# Shaping a minibinder against a PilZ domain-containing protein

The target is a PilZ domain-containing protein from *Domibacillus*, or possibly one domain of it: MYYKRQETFRYSFSEPIPTICEVYVHKGGVKEKVQSFQSYILDLSPNGMKIASKTDIELRDEYILTCPVQLSDTLIHFTGKMIRKRYAGTSFEYGIQSDDHEELKKQIIVSLKTYSKEQMKKRRHYN

The starting design is a helical minibinder of 76 residues: MDELFRELLRRGVEMIQEKKAQGVSSDDAWDMVFEYFTEATRFLTRNFGDNDEVQRFLEALFDELEEALLDIYGEQ

Backbone model:
Amino acid sequence: MYYKRQETFRYSFSEPIPTICEVYVHKGGVKEKVQSFQSYILDLSPNGMKIASKTDIELRDEYILTCPVQLSDTLIHFTGKMIRKRYAGTSFEYGIQSDDHEELKKQIIVSLKTYSKEQMKKRRHYN
Amino acid sequence: MDELFRELLRRGVEMIQEKKAQGVSSDDAWDMVFEYFTEATRFLTRNFGDNDEVQRFLEALFDELEEALLDIYGEQ
Repeated sequence: MYYKRQETFRYSFSEPIPTICEVYVHKGGVKEKVQSFQSYILDLSPNGMKIASKTDIELRDEYILTCPVQLSDTLIHFTGKMIRKRYAGTSFEYGIQSDDHEELKKQIIVSLKTYSKEQMKKRRHYN
Repeated sequence: MDELFRELLRRGVEMIQEKKAQGVSSDDAWDMVFEYFTEATRFLTRNFGDNDEVQRFLEALFDELEEALLDIYGEQ
């Protein structure tokens, strides 16, 4: 079996979260930055995220993506691989698979719980 | 499919109502609803797979649970 089954929920942001993503490759055991680009996070789960960007990036298996994800007062250092690309009219959408790090997955879950609670407080406040 | 959705939603709404009746804050109630939702996610993906149909099901369930919490607690 290629991977263990993962039980995940993807949280969709009504206001996409801006981030500057960085692309790296490994050369001789050292990460070397290839480029950075402005993007917006459309959804997030412990297993990955979908982002939108005007930057056209060729998908390569050796690319490692890092994105700082600011959710409320928590900064998540998301790391993963770009596994899907789609042209969406005025921008590109990229599917990102998160690295298989238990600590990262736990941090994403806790942060999404806090973030969703804050979003509900905003809706309640506008009564 | 519709029956499962209604049952999962009904149980979540009942949990919210019970927590409010017990005097539990909306913040603490949401923490419990979120835990319930993650269990429902595990159940759905285990039994029906991790696909677009299941994800749309879960998104709808999450939205309905949020609305239920806001309706029940926001009428204070």

The site has two parts. A target loop, Glu7 to Ser12, displays the aromatic rings of Phe9 and Tyr11. A helical stretch presents Leu112, Ser116 and Met120 among the positively charged Lys113, Lys117, Lys121, Arg123 and Arg124. The binder meets these with its second and third helices.

All structures and binding outcomes here are computational predictions, not measurements. Each round makes substitutions in the template, meaning the best design so far, and is compared with it.

## Round 1: F34Y

Binder Phe34, in helix 2, rests against target Leu112 and Lys113. Adding a hydroxyl to its ring is computed to be unfavorable, and the variant cannot be placed reliably on the target. The spot may have little tolerance for extra length or polarity.

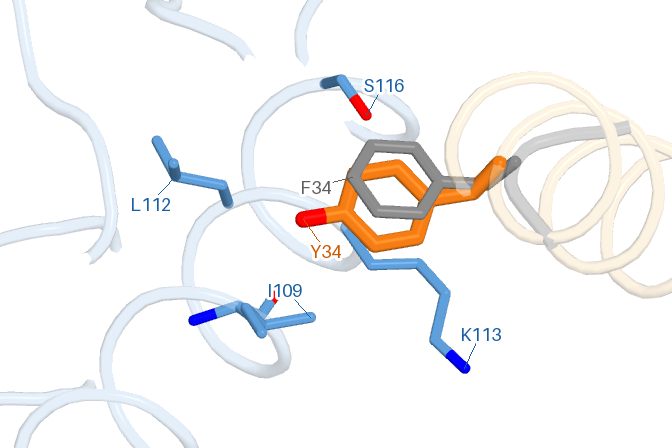
F34Y overlaid on the template's pose, with the old side chain gray, the new one orange, and target Ile109, Leu112, Lys113 and Ser116 blue. In every panel, a dashed line is a polar contact in that particular model; a bond that most other predictions lack is treated as absent in the text.

## Round 2: D27Q

Binder Asp27, in helix 2, lies against target Lys117 and forms a salt bridge with Lys121. With glutamine here, the design ranks far lower. No dependable binding mode emerges, but a neutral amide is plausibly a poor replacement for a carboxylate beside these lysines.

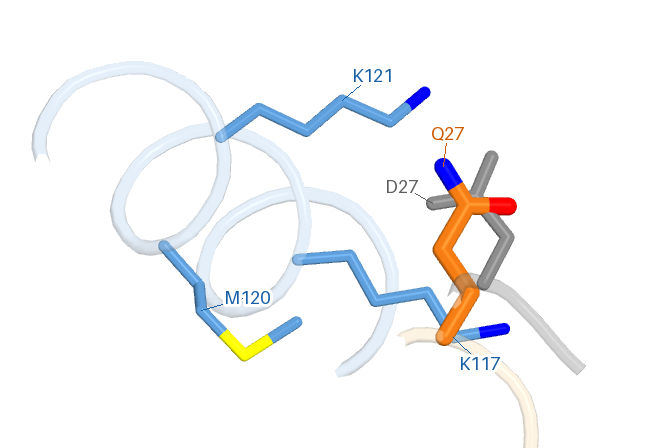
D27Q with target Lys117, Met120 and Lys121.

## Round 3: R46A

Arg46, late in binder helix 2, only grazes target Glu7. Trimming it to alanine leaves the ranking about the same, and the template is kept. Ala46 has no lasting target contact, and binder Leu70 loses touch with target Arg123. The arginine seems to contribute little.

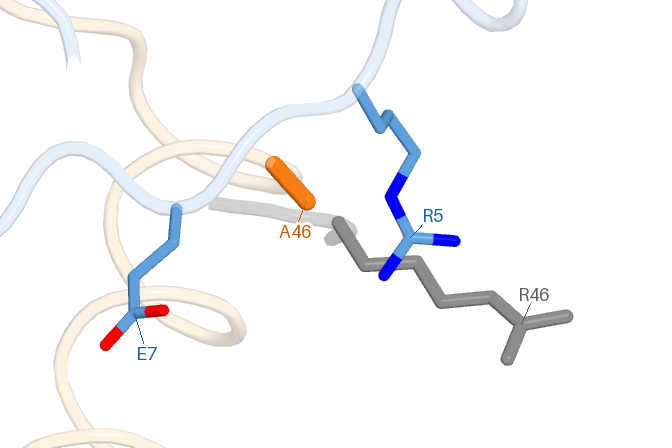
R46A near target Arg5 and Glu7.

## Round 4: F37D

Phe37 of binder helix 2 sits against target Phe9. Aspartate in its place is computed to be strongly unfavorable, and the bound geometry becomes uncertain. A likely cost is stripping water from a charged group next to a nonpolar ring that offers nothing in return.

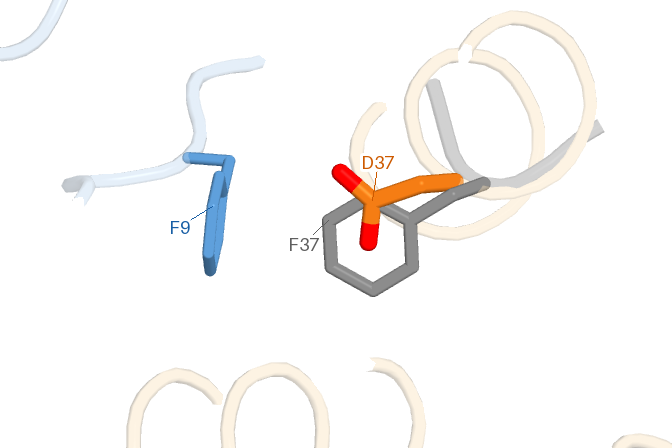
F37D overlaid on the template's pose, beside target Phe9.

## Round 5: D27Y

Binder Asp27, the partner of target Lys117 and Lys121, now becomes tyrosine. The variant ranks lower and has no trustworthy placement. Tyrosine and glutamine differ greatly in shape but both lack a negative charge, which suggests that charge matters here.

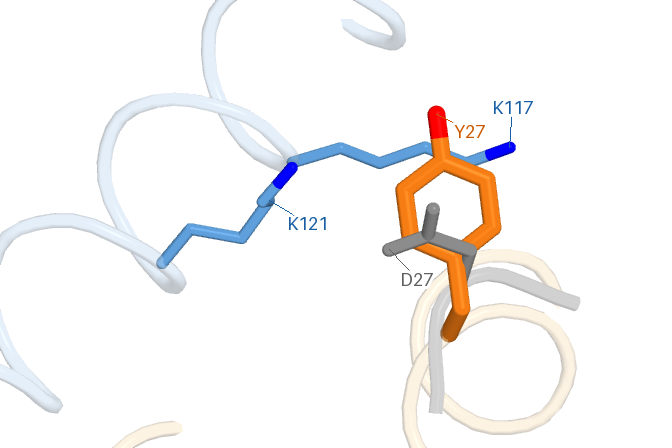
D27Y with target Lys117 and Lys121.

## Round 6: D31W, R46Q and E59Y

Binder Asp31 touches target Lys113 and pairs with Lys117. Binder Arg46 brushes target Glu7, while Glu59, in helix 3, skims target Phe9, Arg10 and Ser12. Together the substitutions rank far lower, leaving the complex poorly defined. Losing another acid near the lysines may be responsible, though the effects cannot be separated.

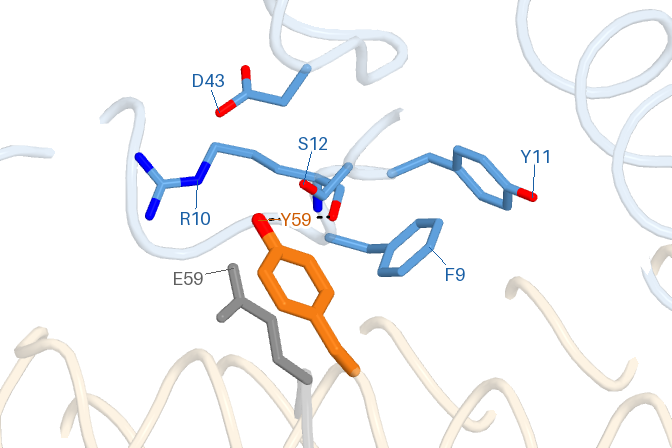
E59Y with target Phe9, Arg10, Tyr11, Ser12 and Asp43.

## Round 7: R46E

This substitution reverses the charge of binder Arg46, at the edge of contact with target Glu7. It is computed to be roughly neutral and is not kept. Glu46 still grazes Glu7, and binder Leu70 again leaves target Arg123. Such indifference to charge fits a position largely exposed to solvent.

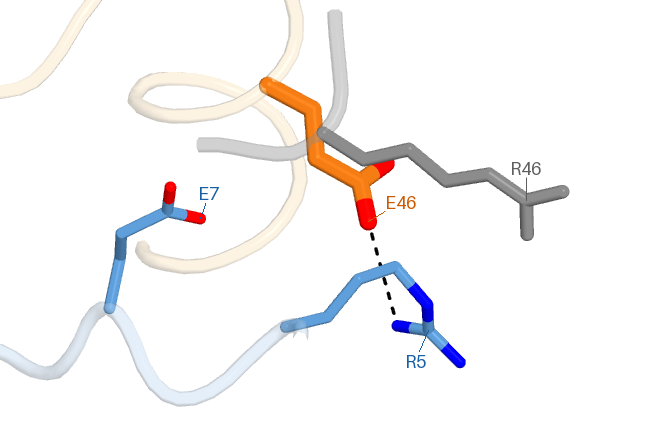
R46E near target Arg5 and Glu7.

## Round 8: D27Y, F62Y and G74Y

Tyrosine replaces three binder residues: Asp27, beside target Lys117 and Lys121; Phe62 in helix 3, against target Phe9 and Tyr11; and Gly74, a loop residue with no regular partner. The combination is computed to be strongly unfavorable, and its contacts cannot be read reliably. D27Y ranks lower alone, so it probably explains part of the drop.

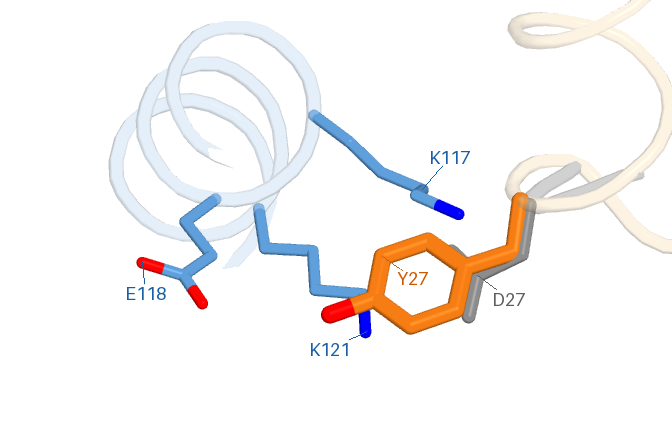
D27Y overlaid on the template's pose, near target Lys117, Glu118 and Lys121.

## Round 9: F34M, N47Y and Y73F

In the binder, Phe34 contacts target Leu112 and Lys113, Asn47 has no stable contact, and Tyr73 just reaches target Arg124. This variant ranks lower, with no clear docking arrangement. Flexible methionine may fill the space less well than a rigid ring, but the other substitutions could also contribute.

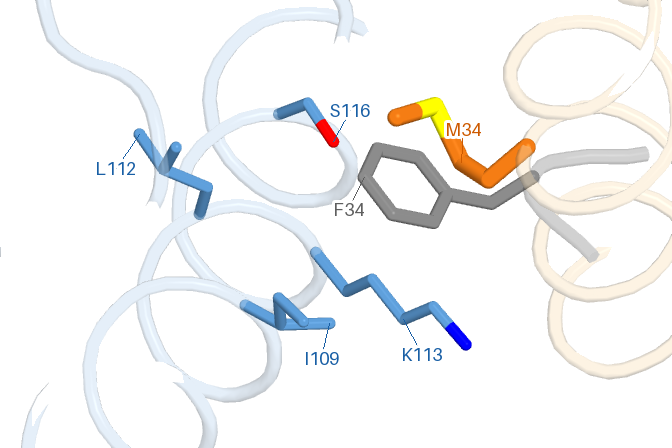
F34M with target Ile109, Leu112, Lys113 and Ser116.

## Round 10: F34W, L44R and F62K

Binder Phe34 meets target Leu112 and Lys113, binder Phe62 meets target Phe9 and Tyr11, and binder Leu44 has no persistent target partner. Replacing all three is computed to be strongly unfavorable, and no reliable complex results. Two hydrophobic residues become positive near an already basic site and a third grows bulkier, any of which could be costly.

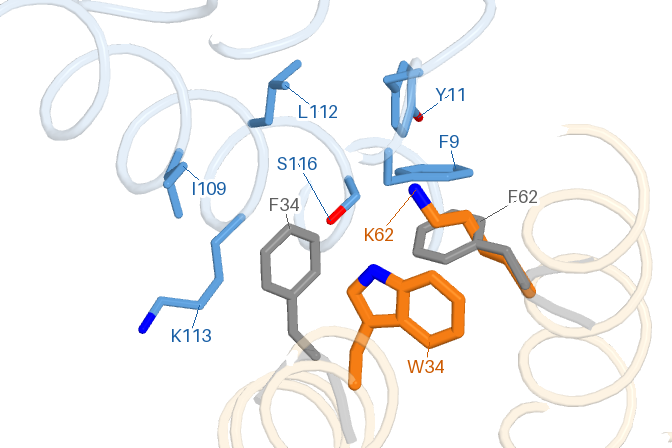
F62K and F34W overlaid on the template's pose, with target residues including Phe9, Tyr11, Leu112 and Lys113.

## Round 11: E66L

Glu66, in binder helix 3, lies against target Met120 and forms a salt bridge with Arg123. With leucine, the design ranks far higher and becomes the template.

Leu66 nestles against target Ser116, Lys117 and Met120, and the binder shifts. Binder Ser26 gains a hydrogen bond to target Lys117, while Asp27 trades its packing on Lys117 and its salt bridge with Lys121 for a salt bridge with Lys117. Binder Trp30 moves its hydrogen bond from target Ser116 to the Lys113 backbone. Methionine and the hydrocarbon stem of lysine probably form a patch that suits leucine better than a carboxylate, even at the price of an ion pair.

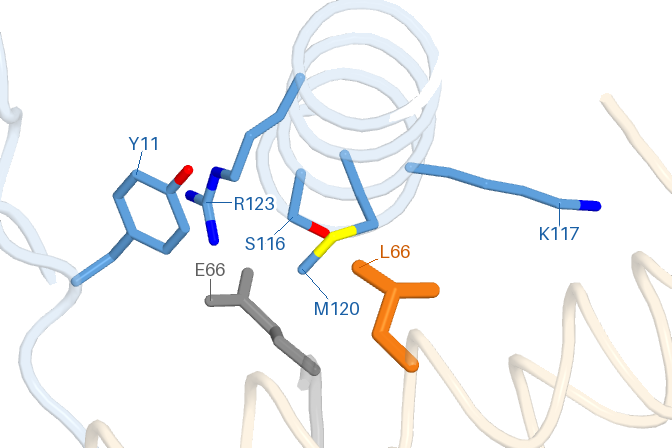
E66L with target Tyr11, Ser116, Lys117, Met120 and Arg123.

## Round 12: S26D, D27Y and L70W

Binder Ser26 and Asp27 now both engage target Lys117, and Leu70, in helix 3, rests among target Lys117, Met120, Lys121 and Arg124. The triple substitution ranks far lower, with no credible placement. Loss of the Asp27 salt bridge and crowding by tryptophan are both possible causes. A new acid at position 26 does not rescue the set.

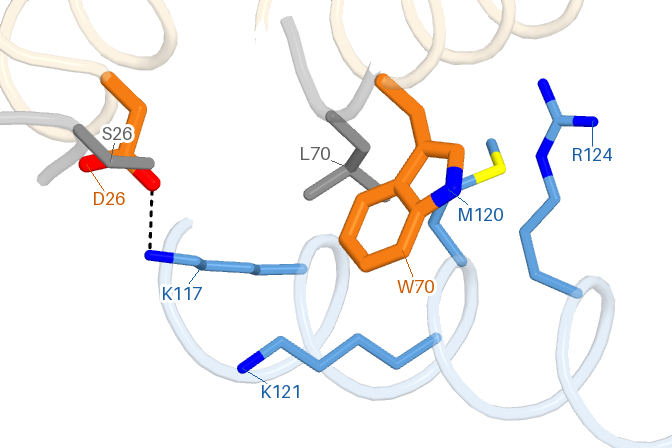
L70W and S26D with target Lys117, Met120, Lys121 and Arg124.

## Round 13: E59Q

In this template, binder Glu59 touches target Phe9 and hydrogen-bonds to Ser12. Glutamine ranks about level and is not carried forward. Gln59 keeps the Phe9 contact and bonds to the Ser12 backbone, while binder Gln55 gains a hydrogen bond to the backbone of target Thr8. The charge at position 59 appears dispensable.

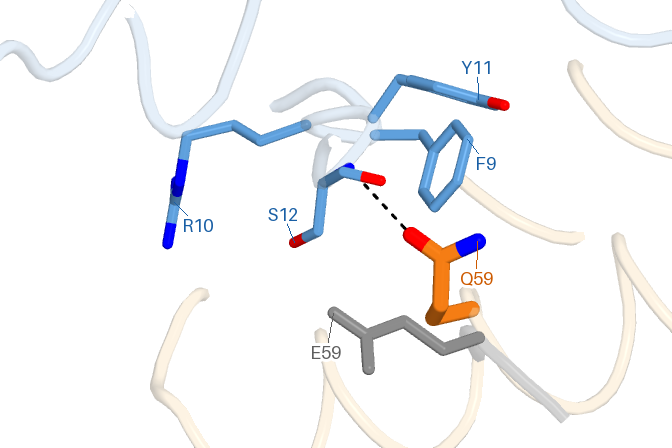
E59Q with target Phe9, Arg10, Tyr11 and Ser12.

## Round 14: L70Q

Binder Leu70 contacts target Lys117, Met120, Lys121 and Arg124. Glutamine, similar in size but polar, is computed to be strongly unfavorable. Gln70 retains only Met120 and Arg124, and binder Glu67 loses its packing and salt bridge with Arg124. Binder Trp30 and Leu69 pick up contact with Lys117, evidently without compensating. Position 70 probably needs a nonpolar surface to cover Met120 and the neighboring side-chain stems.

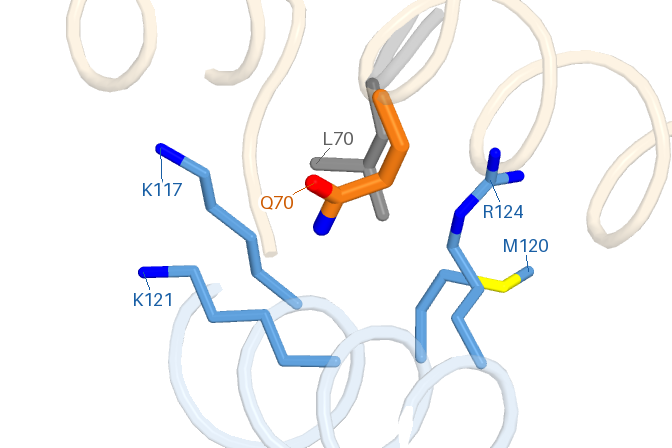
L70Q with target Lys117, Met120, Lys121 and Arg124.

## Round 15: F34W, E67W and L70W

Tryptophan replaces binder Phe34, which touches target Lys113; Glu67, which touches target Met120 and pairs with Arg124; and Leu70, seated between target Lys117 and Arg124. The result ranks far lower.

Trp34 reaches target Ile109, Leu112 and Lys113. Trp67 lies on Met120 and Arg124 without the salt bridge, and Trp70 holds only Arg124. Binder Asp63 also leaves Met120, and binder Glu75 leaves Lys121. The large rings may spoil the fit of helix 3, although no single substitution can be blamed.

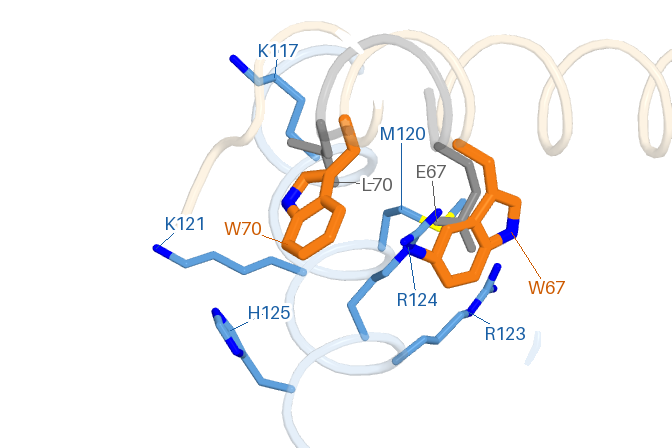
L70W and E67W with target Lys117, Met120, Lys121, Arg123, Arg124 and His125.

## Round 16: F34E, F62Y and D63E

On the binder, Phe34 contacts target Lys113, Phe62 contacts target Phe9, Tyr11 and Ser116, and Asp63 touches target Met120 while pairing with Arg123. This set is computed to be strongly unfavorable.

The new residues keep those partners, and Tyr62 adds a hydrogen bond to Ser116. Binder Trp30 loses its bond to the Lys113 backbone, and binder Glu67 its packing against target Arg124. These modest changes do not readily explain so large a drop.

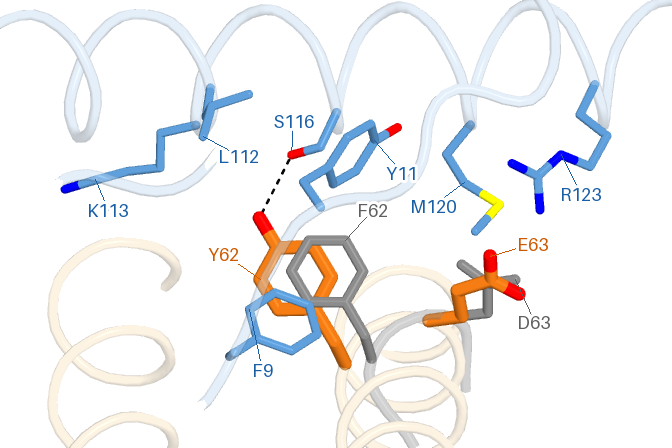
F62Y and D63E with target residues including Phe9, Tyr11, Ser116, Met120 and Arg123.

## Round 17: D27P, T41I and L58V

Binder Asp27 pairs with target Lys117, binder Thr41 lies against target Thr8 and Phe9, and binder Leu58 also meets Phe9. The variant ranks far lower. Pro27 scarcely reaches Lys117, Ile41 contacts target Glu7 and Phe9, and Val58 stays on Phe9. The missing salt bridge is a plausible cause, and proline may also disturb helix 2, but neither effect is isolated.

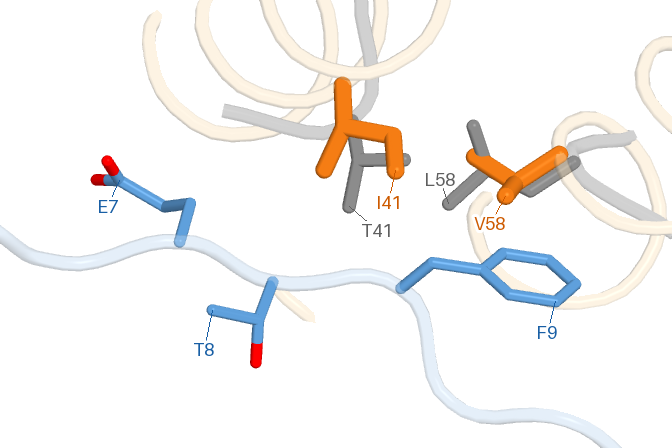
T41I and L58V with target Glu7, Thr8 and Phe9.

## Round 18: T45V

Thr45, in binder helix 2, has no consistent target contact in this template. Valine makes essentially no difference to the ranking, so threonine stays. Val45 touches target Gln6, and binder Trp30 gains contact with target Lys117. Added contacts need not improve predicted binding.

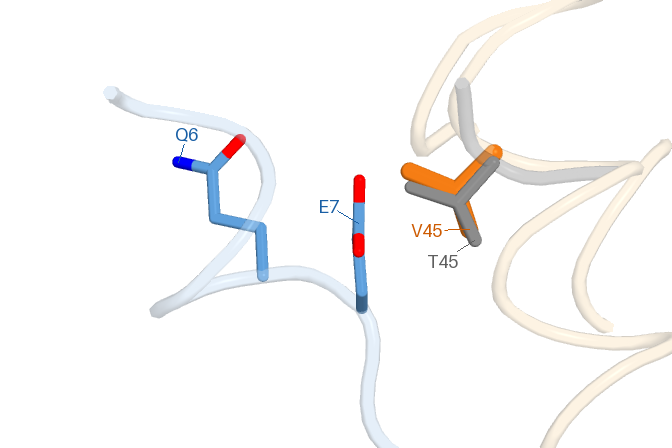
T45V near target Gln6 and Glu7.

## Round 19: F37A, R46A and Q76N

Binder Phe37 rests on target Phe9, binder Arg46 now forms a salt bridge with target Glu7, and the binder's terminal Gln76 brushes target Lys121. The combination is computed to be favorable, and all three substitutions are kept.

Ala37 still touches Phe9, Ala46 has no steady partner, and Asn76 lightly meets target Lys121, Arg124 and His125. Binder Asp27 gains a backbone hydrogen bond with target Lys113. Binder Trp30 reaches target Leu112 and switches its hydrogen bond from the Lys113 backbone to Ser116, while binder Phe34 leaves Lys113 and Thr41 leaves Phe9. A smaller residue at position 37 may let the target loop settle better, without the charge that aspartate brings. R46A alone was neutral in the earlier template, but credit here belongs to the set.

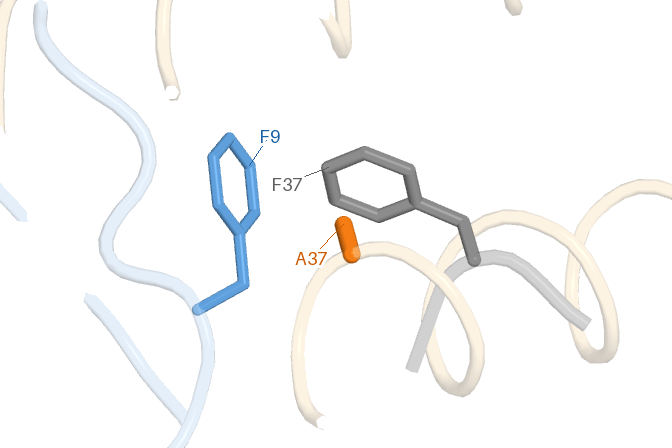
F37A beside target Phe9.

## The best design and what this target favors

The best design carries E66L, F37A, R46A and Q76N, ranks far higher than the start, and has a confidently predicted interface. Its sequence is: MDELFRELLRRGVEMIQEKKAQGVSSDDAWDMVFEYATEATRFLTANFGDNDEVQRFLEALFDELLEALLDIYGEN

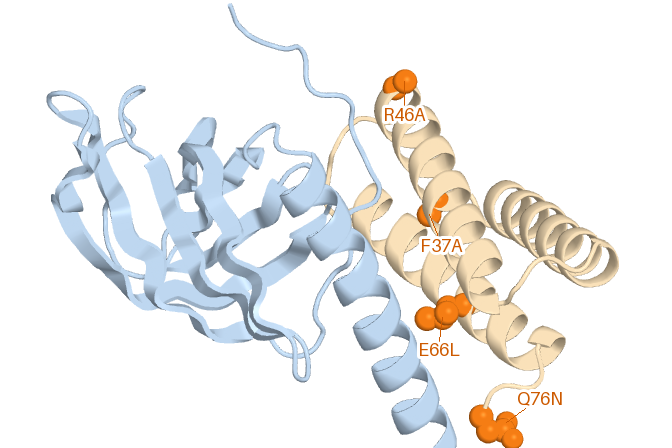
The final complex, with the target pale blue, the binder pale orange, and side chains that differ from the start as orange spheres.

Along the target's helical stretch, the predictions favor a nonpolar center bordered by acids. Binder Leu66 and Leu70 cover target Met120 and nearby side-chain stems, and single substitutions support leucine at both positions. Around them, binder Asp27 and Asp31 pair with target Lys113, Asp63 with Arg123, Asp71 with Arg124, and Glu75 with Lys117 and Lys121. Binder Trp30 adds packing and a hydrogen bond to target Ser116.

At the target loop, the predictions favor nonpolar side chains around Phe9, supplied by binder Phe34, Ala37, Leu58 and Phe62. Every variant replacing Phe34 or Phe62 ranks lower, though most carry other substitutions too. Binder positions 45, 46 and 59 tolerate the single changes tried.

The predictions disfavor removing the acid at binder position 27, putting an acid at 37, and placing polar side chains at 66 or 70. Combinations that add several bulky aromatic residues also fare poorly.